Biochemist: Which surface does this minibinder cover on its target, a Lon N-terminal domain-containing protein from Moritella?

The target: MQSTQLALFPLPSHILPNGRLPLRIIEERYIRMIKDSAKTMTGFGIVMIDSKQTGPFGRISPIGTHVKIVDFYPLDDGFLGIVVEGVDRFIIDDITVEDDGLKIAEIHHISNWPDQNITEQDRYLTDKLTDIFNQHPDLDELYCSKEMNNASWISQRWLELLPIPVERKQILLQQANCTHTLQVLKELMPI

The starting binder: MEDEEEKVKKILKSKVKFKIKRIKKLVKKLGKKDKKASDKLKKLIDLGNDIMNAKNIKDLEKGYEKFLKAYIDFYKYLLQDDELWSLFRKNR

Structure prediction before any mutation:
């Protein structure tokens, strides 16, 4: 049964389904969120902050990613390190704020983009992404396996890396498949 | 192909070794205070040793899956116990 409520972790960066992101958990409200997430096995939501715009939820963008914890790592400064993996996207319907400032959202889930083989015309996007992984071992090692023939996987990894405006990412993330995202990627990275 | 398998083996073993070094520090402080934590830590060390001794990539990947599940289970237990959690945060 999918949850209709998620605690929110707002970030200037973001994560998408099947993506992985290391996080530093500093504030006690978010340590509480992690404890509750582990107890209930519901995960939590990562949402993009749009510092330049305000919408119905302030600086929090309406589409986020439901995540699960896939690893813990020690930090030298005494903070909790975790790695999260995106499960699916959601749309925020409403937000309440608890006494310690933790935001709880009522949400509904969005179906993940279907798997889609990357075409020969688009294979250069895979090649360029491979080069990035080769140049950044810490990013490369986040993934036990990579779906380098899956256009939905590839395009989402690119969306995570590229400095596309939050509003534009939100429009792309509303779509049912990766088609428009591939078009945007080809505009930004022409052959 | 075998070069990529050896690369994967080295990475996975390194991740396990790193985690085990940190966990061993907690064995001495937790073993007498919390039986369940002690049991979970001993299981992790045993699973880690199995990974370090794996002869092929298939056994190593299976062992790593078991280790990671047990590792997450240990952290879930740690997070629910304020005393253990405080110790882990201070002694990293």
């Amino acid at each position: 049964m999918q949850s209709t409520q998620l605690a929110l972790f707002p970030l200037p960066s973001h994560i998408l389904p099947n993506g992985r992101l290391p996080l530093r958990i500093i504030e006690e409200r978010y340590i509480r969120m992690i404890k509750d997430s582990a107890k209930t096995m519901t995960g939590f939501g990562i949402v993009m902050i749009d510092s330049k715009q305000t919408g119905p939820f302030g600086r929090i963008s309406p589409i986020g990613t439901h995540v699960k914890i896939v690893d813990f790592y020690p930090l030298d400064d005494g903070f909790l390190g975790i790695v999260v993996e995106g499960v699916d996207r959601f749309i925020i319907d409403d937000i309440t704020v608890e006494d310690d400032g933790l935001k709880i959202a009522e949400i509904h889930h969005i179906s993940n983009w279907p798997d889609q083989n990357i075409t020969e015309q688009d294979r250069y996007l895979t090649d360029k992404l491979t080069d990035i992984f080769n140049q950044h071992p810490d990013l490369d090692e986040l993934y036990c396996s990579k779906e380098m023939n899956n256009a939905s996987w590839i395009s989402q990894r690119w969306l995570e890396l590229l400095p596309i405006p939050v509003e534009r990412k939100q429009i792309l993330l509303q779509q049912a498949n990766c088609t428009h995202t591939l078009q945007v990627l080809k505009e930004l990275m022409p052959i | 192909m075998e070069d990529e398998e050896e690369k994967v083996k080295k990475i996975l073993k390194s991740k396990v070794k790193f985690k085990i070094k940190r966990i061993k520090k907690l064995v001495k402080k937790l073993g007498k205070k919390d039986k369940k934590a002690s049991d979970k830590l001993k299981k992790l060390i045993d699973l880690g040793n199995d990974i370090m001794n794996a002869k092929n990539i298939k056994d190593l990947e299976k062992g790593y899956e078991k280790f990671l599940k047990a590792y997450i289970d240990f952290y879930k237990y740690l997070l629910q116990d304020d005393e253990l959690w405080s110790l882990f945060r201070k002694n990293r």

Structural biologist: It covers strands around the target's Phe72, a neighboring helix bearing Lys35, and an acidic patch at Glu141. Every structure and binding outcome here is computed, not measured.

Biochemist: Start with Tyr75→Gln. The binder's tyrosine, in helix 3, rests against target Phe72. Stronger or weaker?

Structural biologist: Far weaker, by prediction, with no reliable placement on the target. Glutamine probably cannot replace the ring's hydrophobic contact. We keep the starting design.

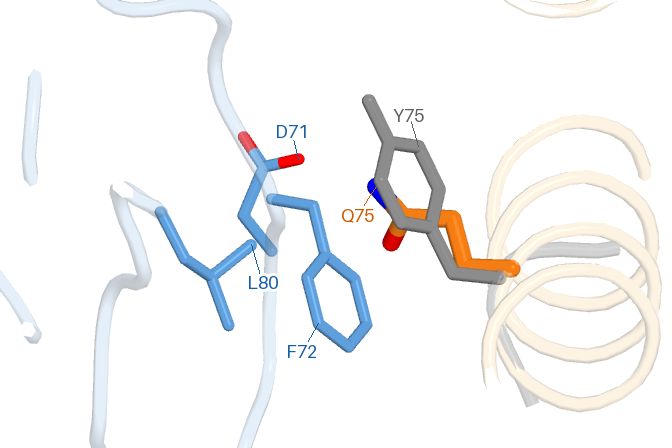
Tyr75→Gln overlaid on the earlier pose near target Phe72, with the old side chain gray, the new orange and target residues blue. Each close-up shows one of several predicted models, with close polar atoms joined by dashes; a bond that most other predictions lack is treated as absent in the text.

Biochemist: Gln80, in binder helix 3, grazes target Lys39. Is binding better after Gln80→Leu?

Structural biologist: Better, as modelled, so this becomes the working design. Leucine settles against Lys39, probably favoring its hydrocarbon stem, although binder Asp82 loses its salt bridge to target Lys35.

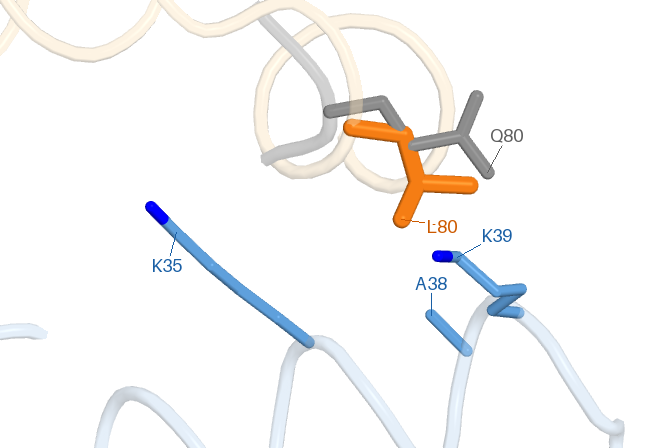
Gln80→Leu beside target Lys35, Ala38 and Lys39.

Biochemist: Binder Phe18, in helix 1, has no lasting target contact. Is Phe18→Tyr beneficial, detrimental or neutral?

Structural biologist: Predicted neutral. Tyrosine finds no steady partner either, so we leave it out.

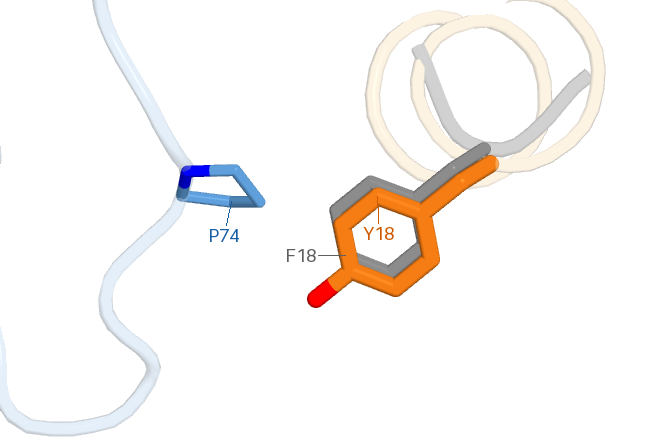
Phe18→Tyr near target Pro74.

Biochemist: Binder Lys15 hydrogen-bonds to the target's Glu141 backbone, Lys19 pairs with its Asp71, and Lys76 touches its Ala38. Does Lys15→Ser + Lys19→His + Lys76→Arg enhance binding?

Structural biologist: No, predicted binding is greatly diminished, and the binding geometry becomes uncertain. Shortening the first two lysines may break their polar links, but no mutation is isolated.

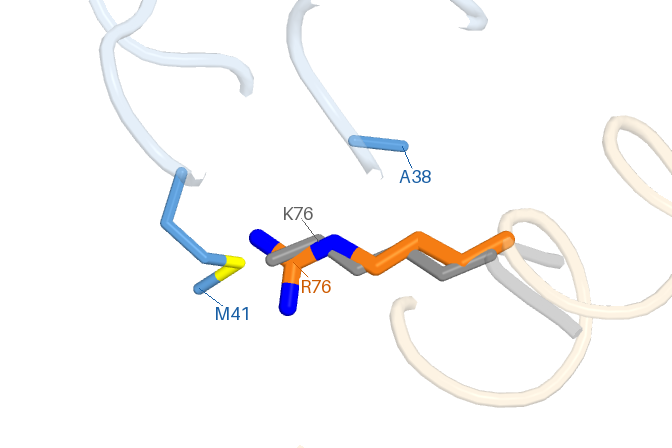
Lys76→Arg near target Ala38 and Met41.

Biochemist: Binder Lys7 and Arg89, in helices 1 and 4, form salt bridges with target Asp140 and Glu28, respectively. What follows Lys7→Gln + Arg89→Leu?

Structural biologist: Decline, and a steep one in the prediction, leaving no trustworthy arrangement. Both positive charges disappear, and either loss could matter.

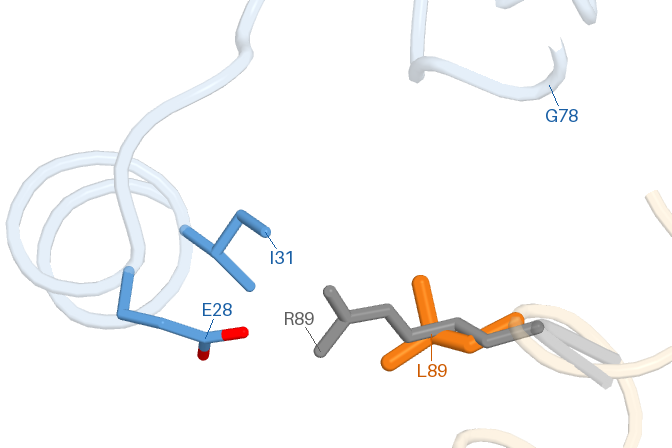
Arg89→Leu near target Glu28, Ile31 and Gly78.

Biochemist: Does Lys19→Glu alone, at helix 1's salt bridge to target Asp71, make a stronger or weaker binder?

Structural biologist: A much weaker one is predicted, without a dependable docking position. Glutamate presumably turns attraction into repulsion.

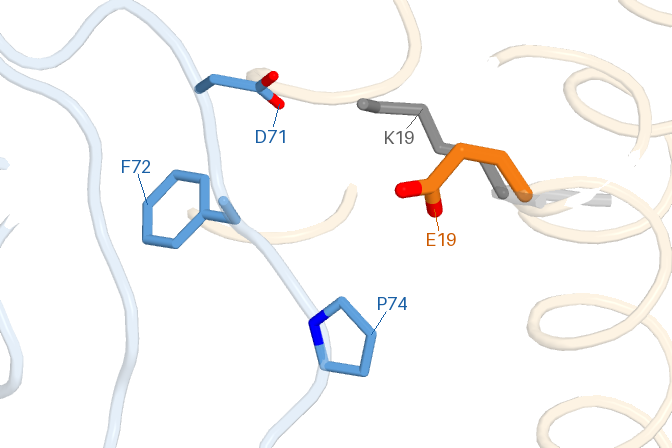
Lys19→Glu overlaid on the earlier pose near target Asp71.

Biochemist: Binder Leu79 contacts target Lys35 and Phe72, binder Leu80 contacts Lys39, and Arg92, in the binder's tail, contacts Asp77. Is binding better after Leu79→Met + Leu80→Val + Arg92→Tyr?

Structural biologist: It is computed to be far worse, with no convincing complex. Reshaping neighboring leucines may spoil their fit, though the tail could also contribute.

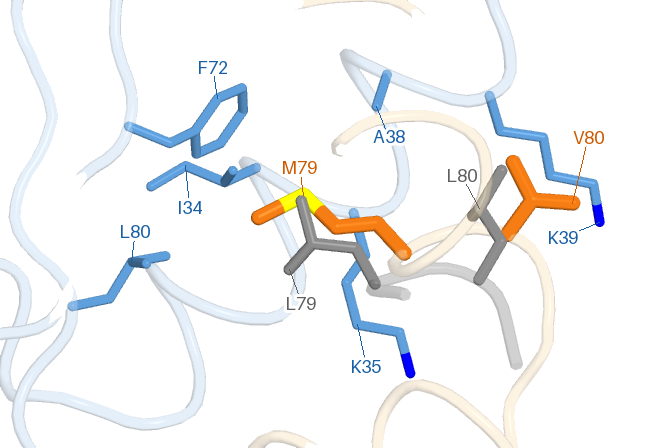
Leu79→Met + Leu80→Val near target Lys35, Lys39 and Phe72.

Biochemist: How would you label Tyr75→Trp, at the binder ring lying against target Phe72?

Structural biologist: Beneficial in the model, and we carry it forward. Tryptophan reaches the target's Phe72, Tyr73, Pro74 and Leu80, its larger ring apparently filling this hydrophobic patch better. The binder shifts: its Phe88 gains target Phe79 and Leu80, and its Arg22 gains Tyr73, while its Tyr71 stops leaning on Phe72.

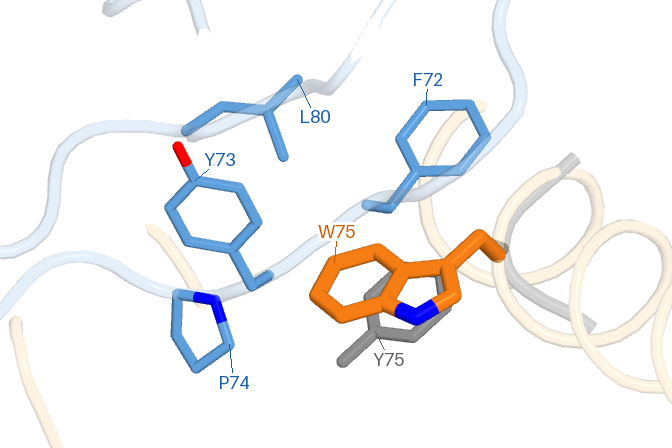
Tyr75→Trp among target Phe72, Tyr73, Pro74 and Leu80.

Biochemist: Lys76, in binder helix 3, lies against target Ala38. Is binding enhanced by Lys76→Val?

Structural biologist: No, it is expected to be sharply diminished. Valine still touches Ala38, while binder Asn91 loses target Gly78. The contacts hardly explain so large a drop; valine's poor helix-forming tendency might contribute.

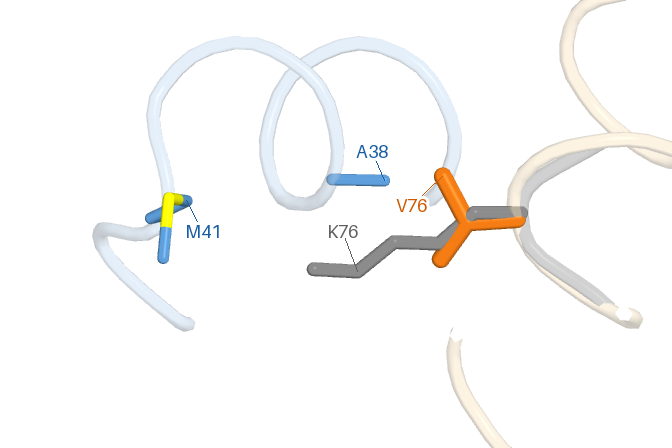
Lys76→Val near target Ala38 and Met41.

Biochemist: Binder Leu80 now nestles against target Lys35 and Lys39. A verdict on Leu80→Tyr?

Structural biologist: Decline, a large predicted one. Tyrosine hydrogen-bonds to the Lys39 backbone but gives up leucine's packing. Binder Phe88 and Asn91 also lose target Leu80 and Gly78, respectively, suggesting the bulkier ring unsettles the fit.

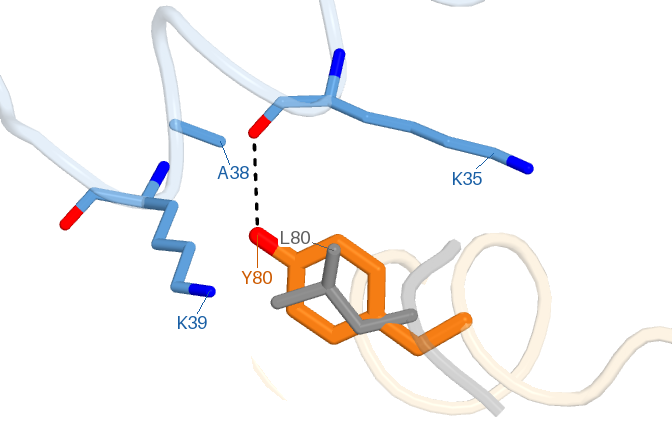
Leu80→Tyr beside target Lys35, Ala38 and Lys39.

Biochemist: Binder Phe18 has no steady partner, Tyr71 hydrogen-bonds to the target's Phe72 backbone, and Ile72 touches that phenylalanine. Is Phe18→Arg + Tyr71→His + Ile72→Asn stronger or weaker?

Structural biologist: Stronger, by prediction, and all three join the working design. Asn72 keeps the Phe72 contact and hydrogen-bonds to the target's Val70 backbone. His71 only brushes target Asp71 and Phe72, Arg18 stays unengaged, and binder Arg22 and Phe88 lose Tyr73 and Leu80, respectively. An amide plausibly suits exposed strand backbone, but the credit cannot be divided.

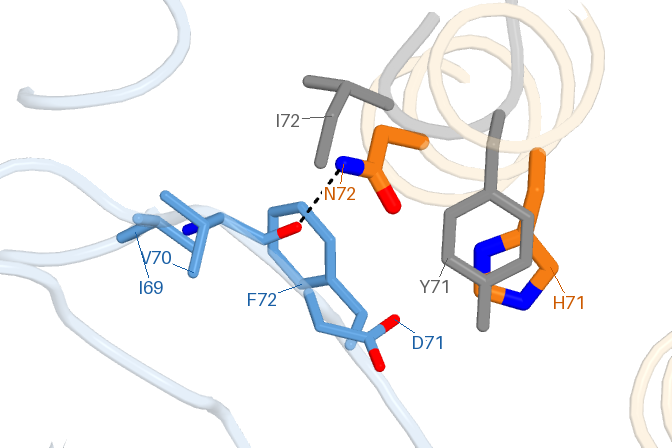
Ile72→Asn + Tyr71→His along target Val70, Asp71 and Phe72.

Biochemist: Trp85, in binder helix 4, contacts the target's Ile31, Lys35 and Leu80. Is binding better after Trp85→Phe?

Structural biologist: It is essentially unchanged in the model, so tryptophan stays. Phenylalanine keeps Ile31 and Lys35 but loses Leu80. Binder Phe88 picks up that leucine and Asp82 pairs with Lys35 again, perhaps compensating.

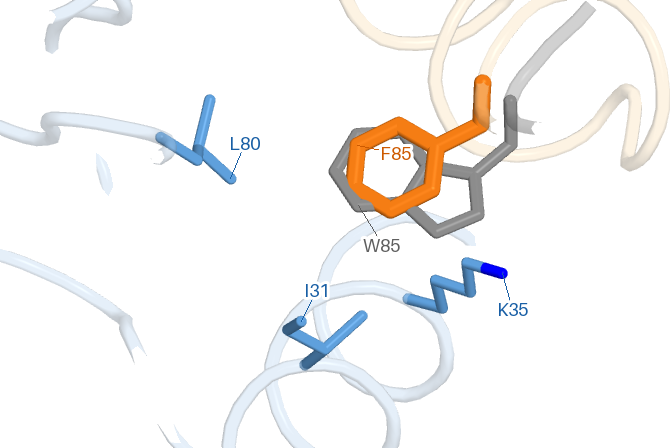
Trp85→Phe beside target Ile31, Lys35 and Leu80.

Biochemist: Phe88, in binder helix 4, covers target Pro74, Gly78 and Phe79, while binder Arg92 skims Asp77. Which label fits Phe88→Glu + Arg92→Phe?

Structural biologist: Strongly detrimental, as computed. Glu88 holds no steady contact, although Phe92 reaches Pro74 and Gly78 and the Asp82 salt bridge returns. A charge probably suits this nonpolar surface poorly, and the tail's new ring apparently cannot compensate.

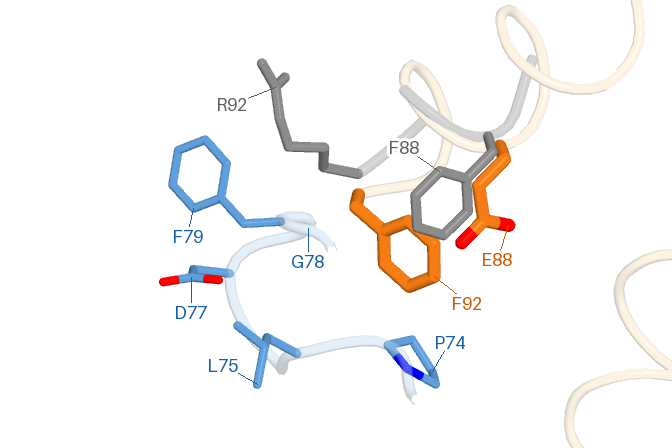
Phe88→Glu + Arg92→Phe near target Pro74, Gly78 and Phe79.

Biochemist: In binder helix 3, Leu68 lightly touches target Val70 and Asp71, and Leu79 contacts Lys35 and Phe72. Does Leu68→Gln + Leu79→Ile enhance binding?

Structural biologist: Yes, predicted binding is enhanced, and we keep both. Gln68 hydrogen-bonds to Asp71 and the Val70 backbone, while Ile79 adds target Leu80 to leucine's contacts. Polar pairing, snugger packing or both could be responsible.

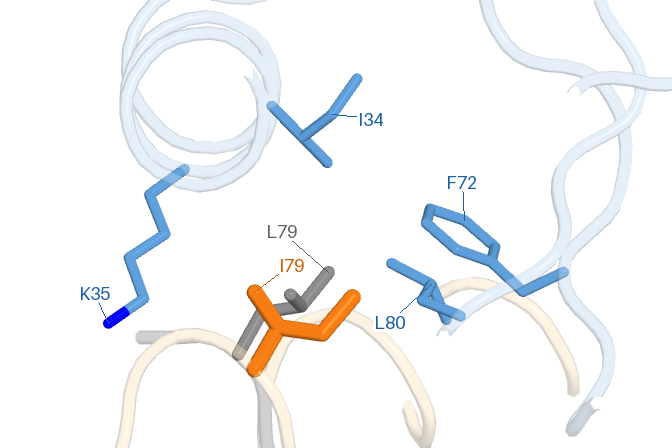
Leu79→Ile among target Lys35, Phe72 and Leu80.

Biochemist: In binder helix 1, Lys7 pairs with target Asp140, Ile11 touches Glu141, and Val27 has no steady target contact. Briefly, what is the consequence of Lys7→His + Ile11→Lys + Val27→Ala?

Structural biologist: Practically none is predicted, and the working design stands. His7 and Ala27 make no lasting contact, but Lys11 takes over Asp140 and binder Arg18 pairs with Glu141. The acidic patch seems to accept charges from different positions.

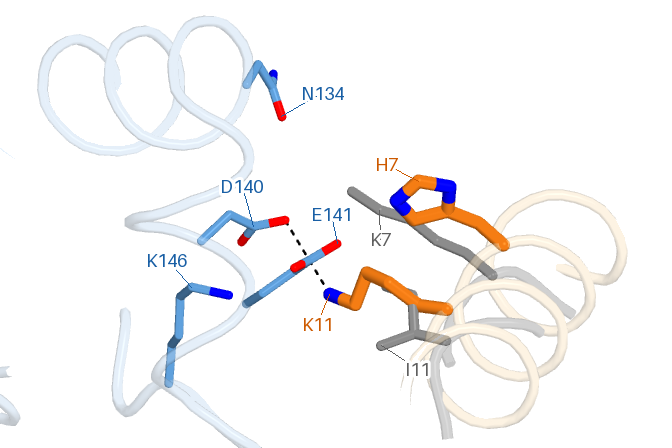
Ile11→Lys + Lys7→His near target Asp140 and Glu141.

Biochemist: Binder Lys7 pairs with target Asp140, Ser14 is unengaged, and Ile79 contacts the target's Lys35, Phe72 and Leu80. Is Lys7→His + Ser14→Arg + Ile79→Leu stronger or weaker?

Structural biologist: Neither; modelled binding is about equivalent, so we retain none of them. His7 hydrogen-bonds to Asp140 and Arg14 forms a salt bridge with Glu141. Leu79 keeps only Phe72, which binder Lys76 loses. Gains and losses may cancel.

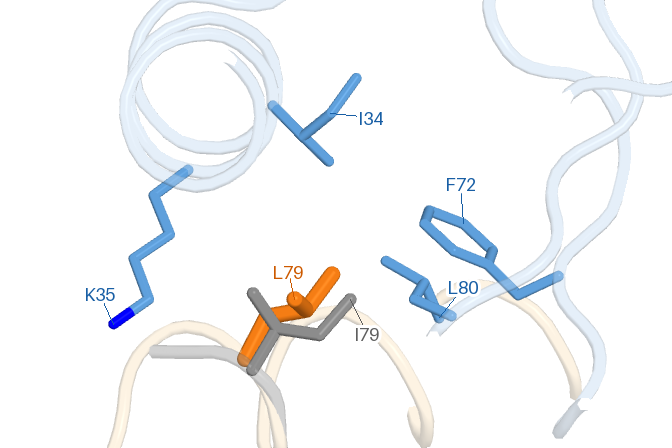
Ile79→Leu near target Lys35, Phe72 and Leu80.

Biochemist: Arg22, in binder helix 1, leans on target Pro74. Is binding better after Arg22→Ile?

Structural biologist: No, it is predicted to be worse. Isoleucine still touches Pro74, and binder Lys15 and Arg18 gain contacts with Glu141, but Ile79 loses the target's Lys35, Phe72 and Leu80. That distant loss may be the cost.

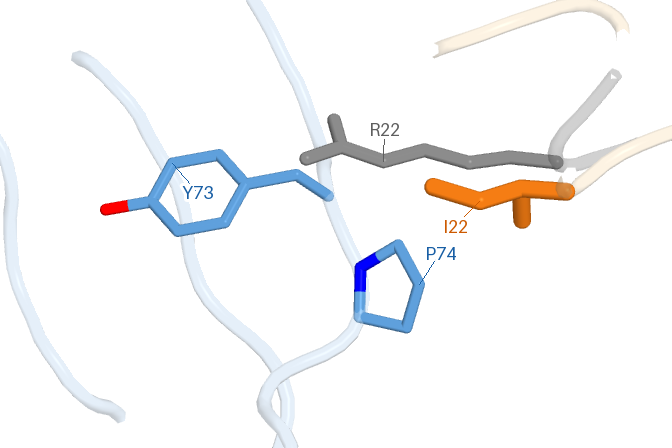
Arg22→Ile beside target Tyr73 and Pro74.

Biochemist: Which candidate is best overall?

Structural biologist: The one carrying Phe18→Arg + Leu68→Gln + Tyr71→His + Ile72→Asn + Tyr75→Trp + Leu79→Ile + Gln80→Leu. Its interface is confidently modelled, and it is predicted to bind far better than the start.

Its sequence: MEDEEEKVKKILKSKVKRKIKRIKKLVKKLGKKDKKASDKLKKLIDLGNDIMNAKNIKDLEKGYEKFQKAHNDFWKYLILDDELWSLFRKNR

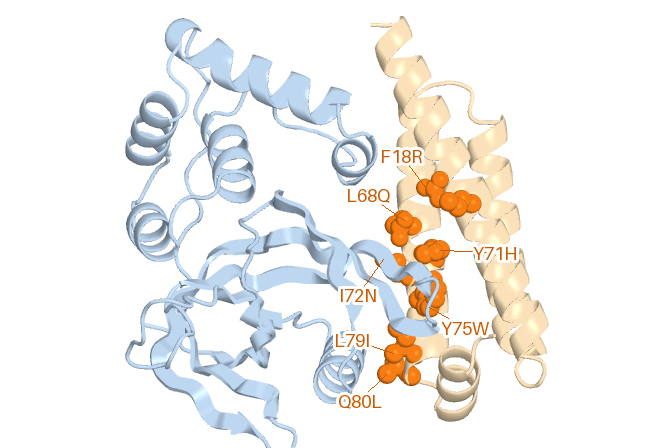
The final complex, with the target pale blue, the binder pale orange and side chains differing from the start as orange spheres.

Biochemist: So what does this target want from a binder?

Structural biologist: The predictions favor a hydrophobic center: binder Trp75 over the target's Phe72, Pro74 and Leu80, an aliphatic residue at 79, and leucine at 80 against the target's lysines. Alongside, they favor tryptophan or phenylalanine at binder position 85 and a ring at 88.

Around that center, they favor binder Lys19 facing target Asp71 and positive charge near target Asp140 and Glu141. Amides at binder positions 68 and 72, by the target's Val70 backbone, and Arg89, opposite its Glu28, also appear suitable, though those positions change only in combinations.

On the binder, the predictions argue against glutamine at 75, glutamate at 19 and probably 88, valine at 76, tyrosine at 80 and isoleucine at 22.